Nanobody substitutions against a BetI-type repressor domain

Tryptophan is the signature residue of this site, recurring along helices that also carry leucines and charged side chains. The target is a BetI-type transcriptional repressor C-terminal domain-containing protein from Streptomycetaceae, and the binder is a nanobody (VHH). Structures and binding effects alike come from a prediction model, so treat them as plausible guesses rather than measurements.

Target sequence: MLSRQVPARERLDAFVDLYLPDGHRDPRWTLWLEVWNRSTTADDETRVRQRELELAWHRDLVALLAEGISRGEFRAVDADRFAVRTRALLDGFGTYLVVGLPGIDREQVLGHVGEHLDTSLLPASSI

Starting nanobody: DVQLVESGGGLVQAGGSLGLSCAASGTTFRLNTMGWYRQAPGKQREMVATSSVTGSTEYADSAKGRFTISRDNAKNTVYLQMNSLKPEDTAVYYCNYVLLGPLGLALEYWGQGTQVTVSS

Computed backbone of the complex, before any changes:
Amino acid sequence: MLSRQVPARERLDAFVDLYLPDGHRDPRWTLWLEVWNRSTTADDETRVRQRELELAWHRDLVALLAEGISRGEFRAVDADRFAVRTRALLDGFGTYLVVGLPGIDREQVLGHVGEHLDTSLLPASSI
Amino acid sequence: DVQLVESGGGLVQAGGSLGLSCAASGTTFRLNTMGWYRQAPGKQREMVATSSVTGSTEYADSAKGRFTISRDNAKNTVYLQMNSLKPEDTAVYYCNYVLLGPLGLALEYWGQGTQVTVSS
Repeated sequence: MLSRQVPARERLDAFVDLYLPDGHRDPRWTLWLEVWNRSTTADDETRVRQRELELAWHRDLVALLAEGISRGEFRAVDADRFAVRTRALLDGFGTYLVVGLPGIDREQVLGHVGEHLDTSLLPASSI
Repeated sequence: DVQLVESGGGLVQAGGSLGLSCAASGTTFRLNTMGWYRQAPGKQREMVATSSVTGSTEYADSAKGRFTISRDNAKNTVYLQMNSLKPEDTAVYYCNYVLLGPLGLALEYWGQGTQVTVSS
């Protein structure tokens, strides 16, 4: 899916799906919250390594967006800034899911993220 | 925990070729980058090549044109094909697995290393 020549929007959907938790108390995301807590007291060497790893992750998302832009499938947005906003959105909704916020389920979150991507990234062909 | 099983190291003459592989197993994690680092005696560990699950690749300048990284996402396995080997490629090669997470976080795992020795 991600490694095939499919539309960039579909590749982005697959990325979102791999990123988000399955739901309340997802053990993978619960582990990440524990990792986050430990990282707040990490020494300088550990923080530098974490920054390097985060930058690699950021670049992966930027590359996916940039490919869609270069193919004319996405609007010519600033991919770097868009990636920052998208990551924040996914982290926010992921947290809602893992803590079990009432009235929020995975289908609704995918709908919210999808609407954001559609309105912010897809060409205004509906005009 | 992620466990990494490396194979393919050994002794080879200069100009020869060698293939490395590394399979990851353990707790299922979805977004990851796998790769190879190397460390020669008395030197710092350095990146050789990386490949993310999204298909992004990076190569060190010393590896470009000679080494090719590839991955099989279904097997959670990464491969490094090393051609035109030189004595300066002699090092312990380590498999690296980076699980990418939310909030700018990552978890990093290392293999035990496999020796590659290139004789002149």

Numbering runs sequentially along each chain, not by an antibody scheme. Substitutions are always in the binder. Each trial is built on and compared with the reference, meaning the best design so far.

1. Thr33Arg with Val53Phe gives a better predicted binder. In CDR1, Thr33 only grazes target Asp60, whereas the longer, positive Arg33 forms a salt bridge with it and packs on target Ala56. In CDR2, Phe53 turns a marginal contact with target Leu2 into real packing. Either could supply the gain, which comes despite lost packing at binder Leu31 and Thr54. Both enter the reference.

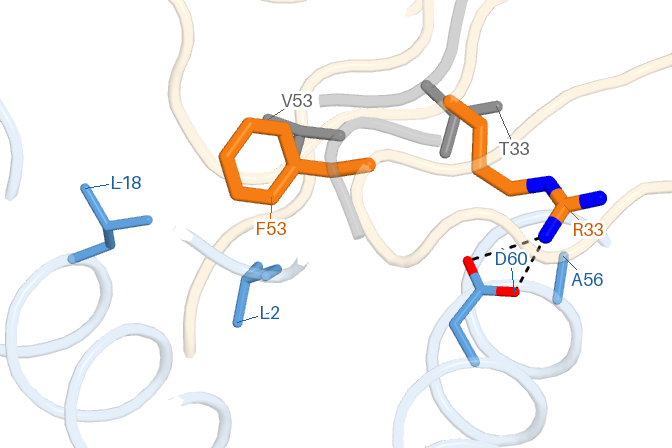
Val53Phe and Thr33Arg with target Leu2, Leu18, Ala56 and Asp60, showing old side chains in gray, new ones in orange and target residues in blue. In every panel, a dashed line is a polar contact in that particular model; the discussion ignores those that don't recur across predictions.

2. Leu31Phe with Pro102Tyr is computed to be strongly unfavorable. In the reference, CDR1 Leu31 lies against target Phe15, Leu18 and Tyr19, and CDR3 Pro102 against target Tyr19, Trp29 and Trp32. The variant has no reliable pose, so crowding by the larger rings is only a guess. Neither is kept.

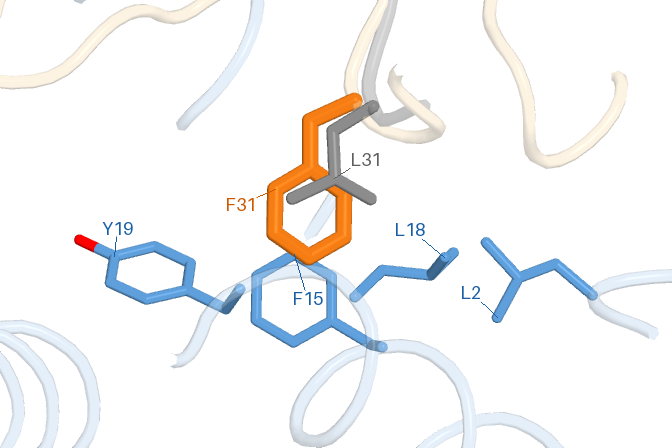
Leu31Phe laid onto the reference pose, with target Phe15, Leu18 and Tyr19.

3. Ala106Val leaves predicted binding about the same. This CDR3 alanine packs on target Leu53 and makes a backbone hydrogen bond to target Gln50. Valine loses the bond but packs on target Gln50, Leu53 and Glu54, while binder Pro102 slips off target Tyr19. Gains and losses seem to cancel, and alanine stays.

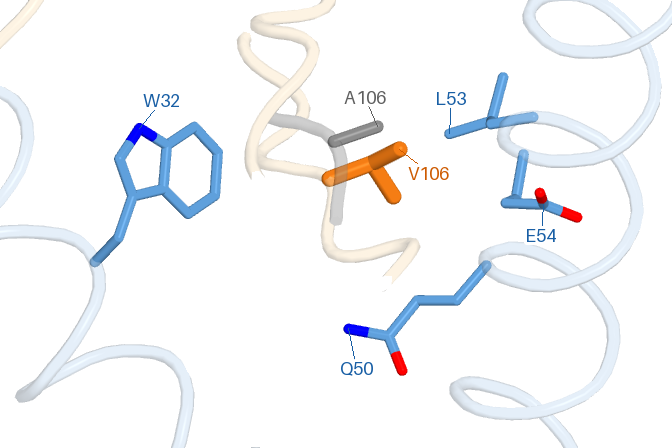
Ala106Val with target Trp32, Gln50, Leu53 and Glu54.

4. Leu31Phe, Ser52Thr and Leu107Val make a much poorer predicted binder. Local changes look modest: Phe31 trades target Tyr19 for Trp57, CDR2 Thr52 keeps serine's hydrogen bond to target Asp60, and CDR3 Val107 still meets target Trp32. Elsewhere, binder Arg33 loses its salt bridge to Asp60, and binder Thr54 its backbone hydrogen bond to target Arg11. Those losses may explain the drop, but no single substitution can be blamed. The reference stands.

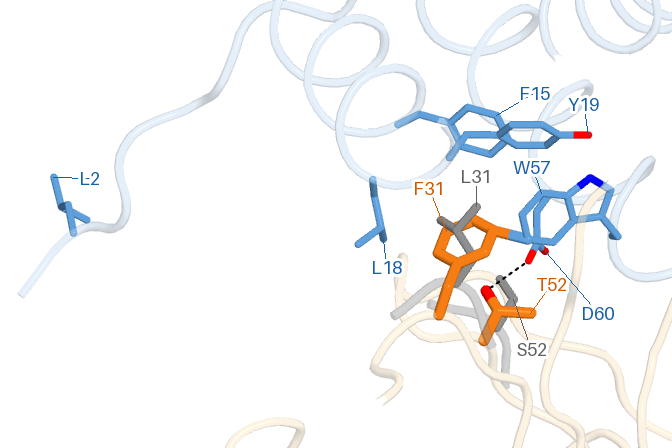
Leu31Phe and Ser52Thr with target Phe15, Leu18, Tyr19, Trp57 and Asp60.

5. The combination of Asn32Phe, Leu107Val and Glu108Asp is computed to be unfavorable. CDR1 Asn32 has no steady contact, and Phe32 only brushes target Leu18 and Trp57. Val107 retains target Trp32, and CDR3 Asp108 retains the salt bridge to target Arg49. Binder Leu31, however, leaves target Phe15, Leu18 and Tyr19, and new contacts from binder Leu100 apparently do not compensate. The set is dropped.

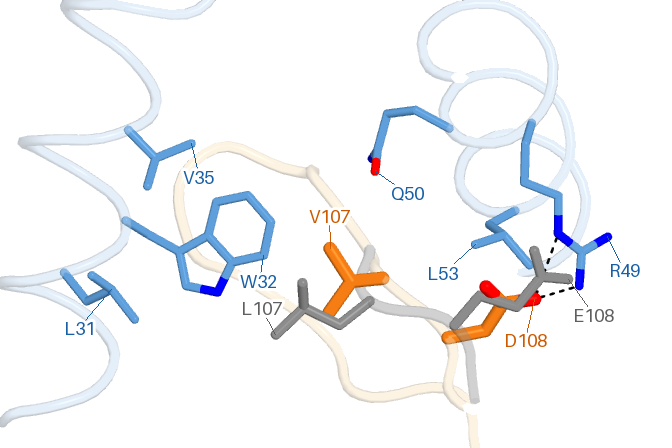
Glu108Asp and Leu107Val with target Trp32, Val35, Arg49 and Leu53.

6. Glu58Arg is computed to be roughly neutral. This CDR2 charge reversal removes a salt bridge to target Arg59, and the arginine finds no lasting partner. That bridge evidently adds little, perhaps because water competes for it. The reference keeps glutamate.

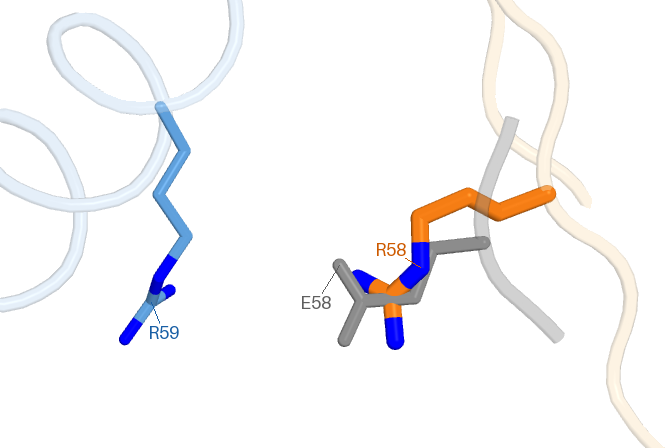
Glu58Arg with target Arg59.

7. Phe53Ile, Ala106Leu and Leu107Val yield a far poorer predicted binder. The original residues touch target Leu2, Gln50 and Leu53, and Trp32, respectively. All the replacements are hydrophobic, yet the variant cannot be placed with confidence. Shape may matter here as well as hydrophobicity, though there are no new contacts to check. None is kept.

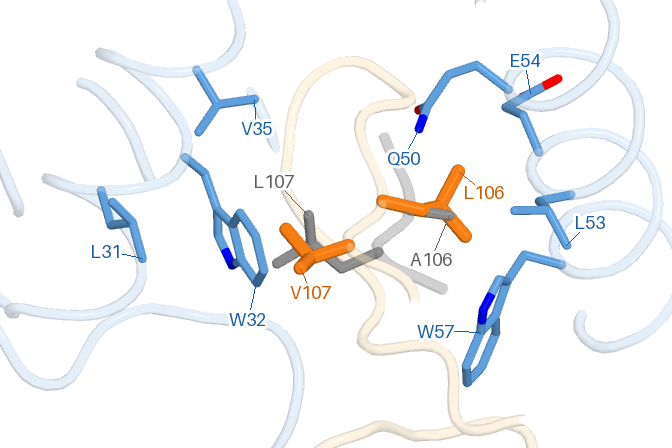
Ala106Leu and Leu107Val with target Trp32, Gln50, Leu53 and Glu54.

8. Leu99Pro with Leu103Tyr, both in CDR3, is computed to be unfavorable. Proline gives up leucine's packing on target Trp32 and only skims target Arg28 and Trp57. Tyr103 keeps the backbone hydrogen bond to target Asp91, but its packing moves from target Trp36 and Asp91 to Glu54 and Arg87. Binder Leu100 gains packing, while binder Leu31 loses some and Ser52 loses its hydrogen bond. Leaving two tryptophans is a plausible cost, and both leucines stay.

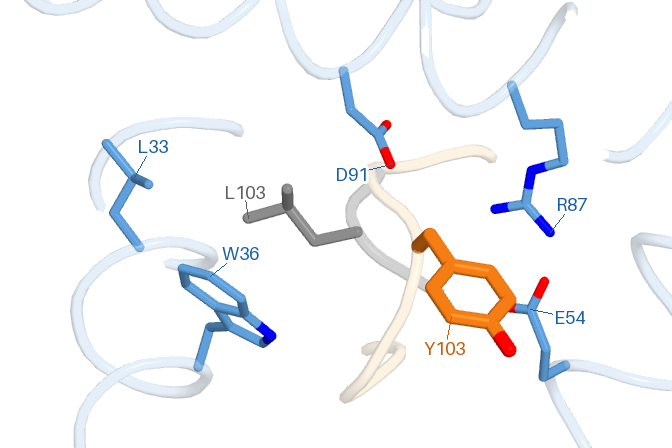
Leu103Tyr with target Trp36, Glu54, Arg87 and Asp91.

9. With Leu31Gly, Gly101Tyr and Leu105His, the design is a much poorer predicted binder. No dependable pose emerges. Glycine removes the side chain covering target Phe15, Leu18 and Tyr19, and tyrosine adds bulk where CDR3 passes target Tyr19, Trp32 and Trp57. Histidine puts a polar ring where leucine meets target Trp32, Val35 and Trp36. Any of these could hurt, and all are discarded.

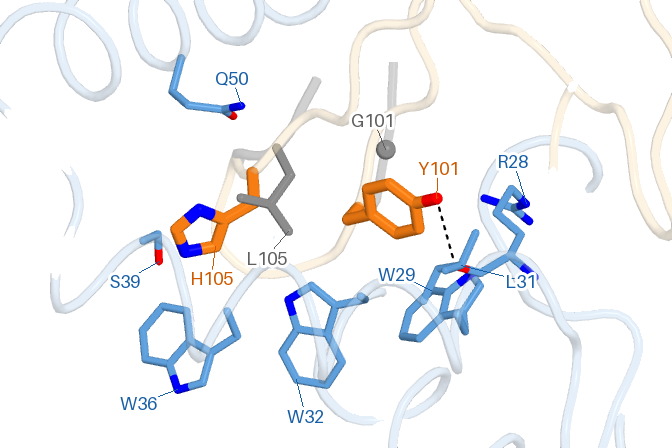
Leu105His and Gly101Tyr with target Arg28, Trp29, Trp32 and Trp36.

10. Ser52Lys with Pro102Tyr is computed to be very unfavorable. Lysine might in principle pair with target Asp60, which Ser52 hydrogen-bonds to, but the variant has no trustworthy pose. The long lysine may not fit, or removing proline may disturb CDR3 among the target's aromatic rings. The reference is unchanged.

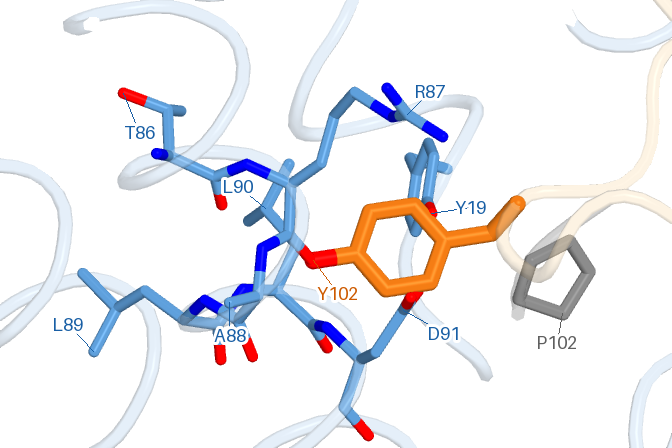
Pro102Tyr laid onto the reference pose, with target Tyr19, Arg87 and Asp91.

11. Arg30Tyr, Pro102Tyr and Glu108Gln produce a far poorer predicted binder, again without a credible pose. Tyr30 would relieve a like-charge approach between CDR1 and target Arg28, while Gln108 cannot form the salt bridge to target Arg49. Pro102Tyr has now appeared in three variants with uncertain poses, which makes it suspect, although it is never tested alone. Nothing carries forward.

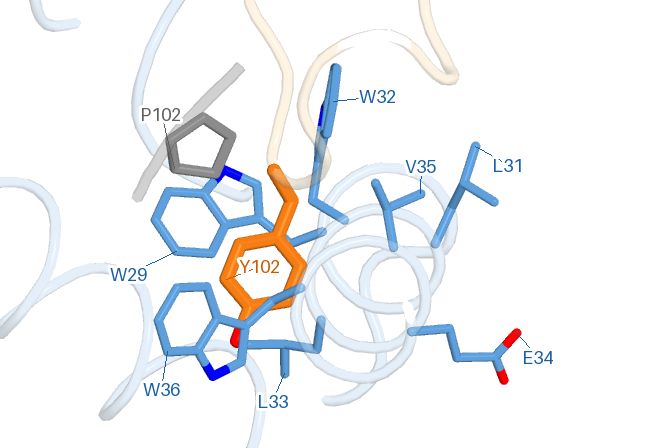
Pro102Tyr laid onto the reference pose, with target Trp29, Trp32 and Trp36.

12. Leu105Tyr makes essentially no difference to predicted binding. Tyrosine keeps leucine's packing on target Trp32, Val35 and Trp36, reaches target Ser39 and Gln50, and adds a backbone hydrogen bond to Trp32. Binder Leu107 also picks up target Leu31. The position seems to have room for a ring, but the contacts do not explain why nothing is gained. Leucine stays.

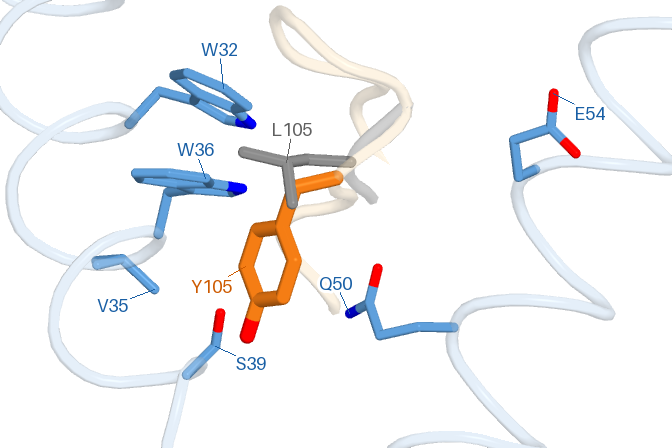
Leu105Tyr with target Trp32, Val35, Trp36, Ser39 and Gln50.

13. Together, Glu58Arg, Leu99Arg and Gly104Gln are computed to be unfavorable. The nanobody adopts a different pose. Arg99 loses target Trp32 and merely brushes target Leu31, while Arg58 and Gln104 hold no steady contacts. Since Glu58Arg alone is neutral, the CDR3 changes are the likelier cause: one charges a packing position, and the other replaces a glycine running close to the target. The reference holds.

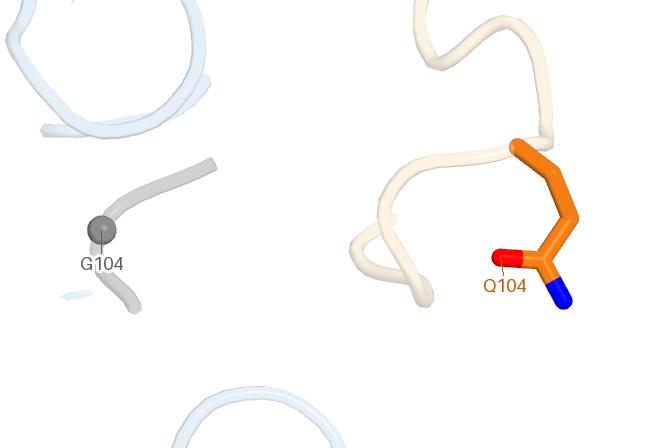
Gly104Gln, with the old binder laid onto the new pose and no target residue near enough to draw.

14. Asn32Phe, Ser52Thr and Glu108Asp make a better predicted binder. Where asparagine has no steady partner, Phe32 packs on target Phe15, Trp57 and Asp60, apparently taking over as binder Leu31 releases target Phe15, Leu18 and Tyr19. Thr52 packs on Asp60 without serine's hydrogen bond, and Asp108 preserves the bridge to target Arg49. Binder Arg30 gains a salt bridge to target Asp17, and binder Phe29 gains target Pro27. Trial 5 shares two of these substitutions but leaves Phe32 barely engaged, so seating that ring seems to depend on context. All three join the reference.

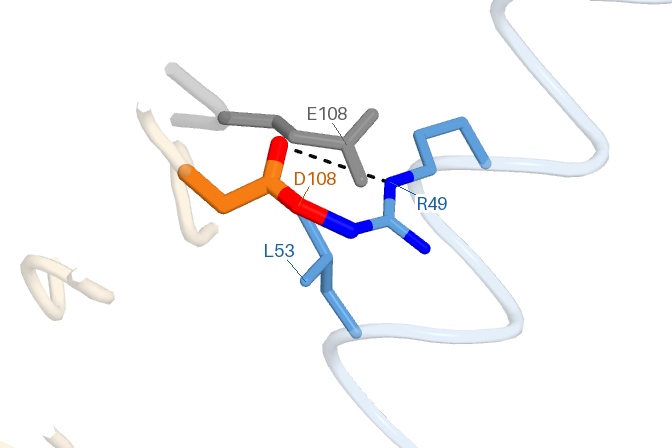
Glu108Asp with target Arg49 and Leu53.

15. Phe32Met, Gly55Arg and Leu103Arg are computed to be highly unfavorable, and the pose becomes uncertain. Methionine removes the ring lying against target Phe15 and Trp57. Arg55 brings positive charge to a CDR2 position near target Arg4 and Arg11. Arg103 replaces a leucine that packs on target Asp91 and makes backbone hydrogen bonds to it and to target Tyr19. The effects cannot be separated, and none is kept.

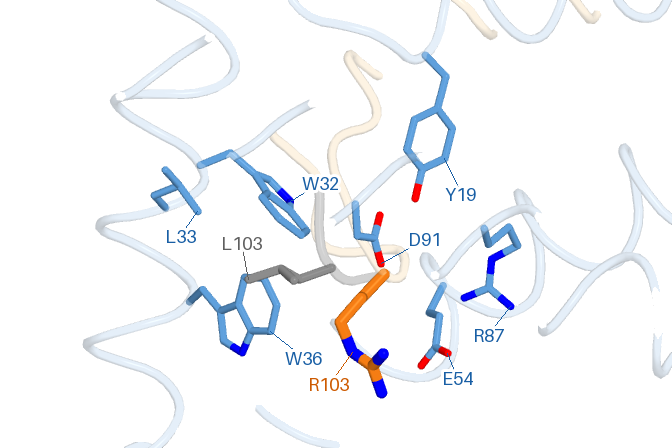
Leu103Arg with target Tyr19, Trp36, Arg87 and Asp91.

16. Asn96Leu with Leu103Arg is a much poorer predicted binder. Asn96, at the base of CDR3, hardly reaches target Arg49, and no convincing pose shows what leucine does there. Leu103Arg is common to this trial and the previous one, hinting that arginine fits badly despite the nearby target Asp91, possibly because target Arg87 is close too. The reference stays.

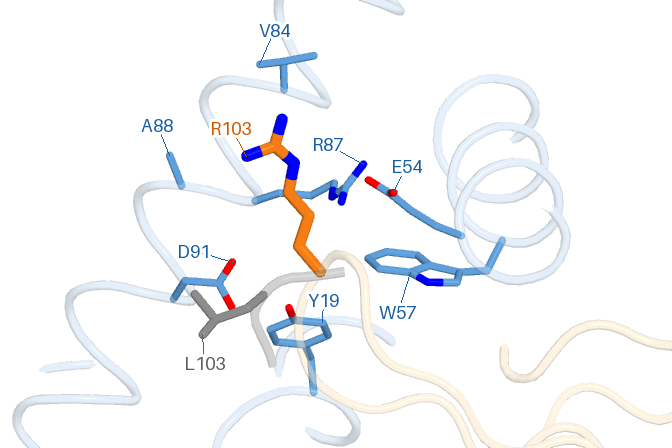
Leu103Arg laid onto the reference pose, with target Tyr19, Glu54, Arg87 and Asp91.

17. Phe29Glu with Asp108Ala is computed to be strongly unfavorable. In CDR1, Glu29 gives up target Pro27, keeps target Arg28, and packs on and hydrogen-bonds to target Trp32. Ala108 still touches target Leu53 but cannot pair with target Arg49. Binder Arg30 also loses target Asp17. Binder Leu31 regains its earlier packing, which presumably cannot offset two lost salt bridges. Both substitutions are dropped.

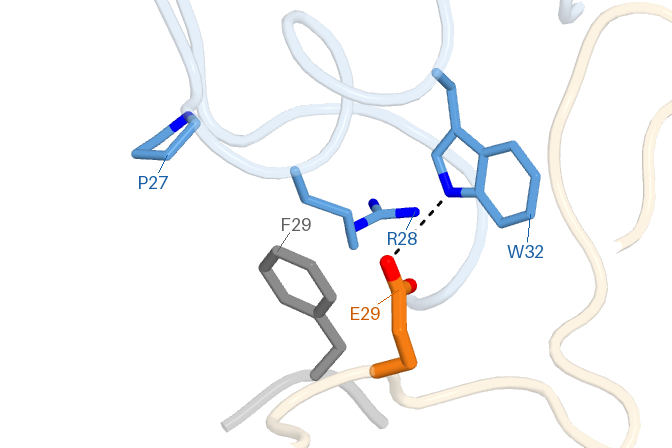
Phe29Glu with target Pro27, Arg28 and Trp32.

18. Leu31Phe alone is computed to be favorable. Leu31 by now only grazes target Leu18, and Phe31 makes no steady target contact. Its neighbor, binder Phe32, gains packing on Leu18, so the benefit is probably indirect, through the shape of CDR1. In trials 2 and 4, this substitution replaces a well-packed leucine and comes with other changes, which may account for the contrast. It is kept.

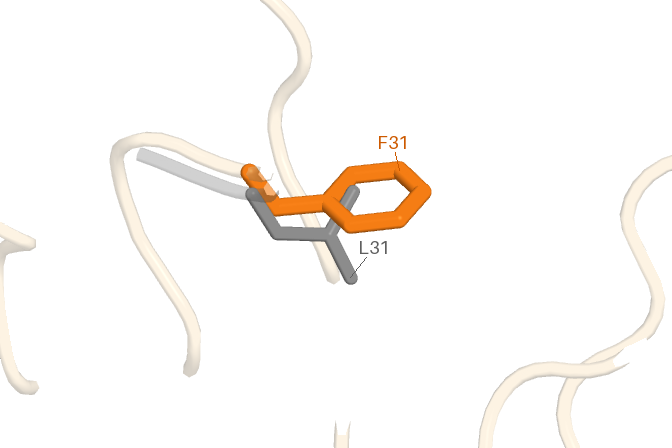
Leu31Phe, with no target residue near enough to draw.

The design from trial 18 is the best overall, with a confidently modelled interface, and is a far better predicted binder than the start. It carries Leu31Phe, Asn32Phe, Thr33Arg, Ser52Thr, Val53Phe and Glu108Asp.

Final nanobody: DVQLVESGGGLVQAGGSLGLSCAASGTTFRFFRMGWYRQAPGKQREMVATSTFTGSTEYADSAKGRFTISRDNAKNTVYLQMNSLKPEDTAVYYCNYVLLGPLGLALDYWGQGTQVTVSS

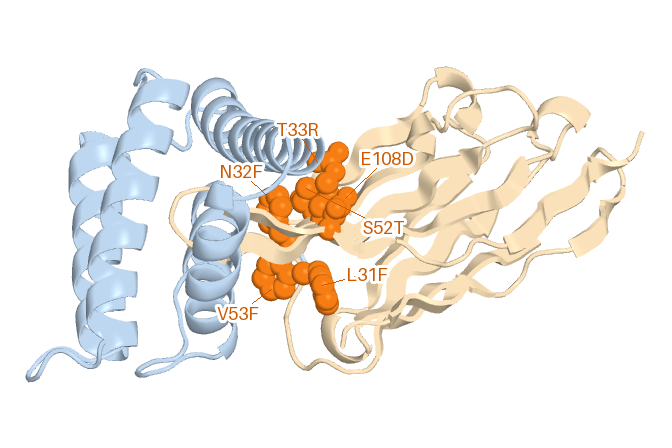
The whole final complex, with the target in pale blue, the binder in pale orange and side chains that differ from the start as orange spheres.

The predictions favor hydrophobic packing on this target's aromatic helices, supported by selected salt bridges. Binder Phe32 covers target Phe15, Leu18 and Trp57, apparently helped by Phe31. Binder Phe53 ends up on target Ala14 and Leu18, and Phe29 on target Pro27, Arg28 and Leu31. For charge, the favored design has arginines at binder positions 30 and 33, facing target Asp17 and Asp60, and an acid at 108, facing target Arg49. The charge at binder position 58 seems to matter little.

In CDR3, the predictions favor keeping Pro102 and the leucines at 99, 100, 103, 105 and 107, which spread across the target's aromatic patch and its edges. Binder Gly101, Leu103, Gly104 and Ala106 add backbone hydrogen bonds. Tyrosine at 105 and valine at 106 are tolerated without predicted gain. Be wary of tyrosine at 102, arginine at 99 or 103, valine at 107, bulk at the CDR3 glycines and a neutral residue at 108, remembering that each appears only alongside other substitutions.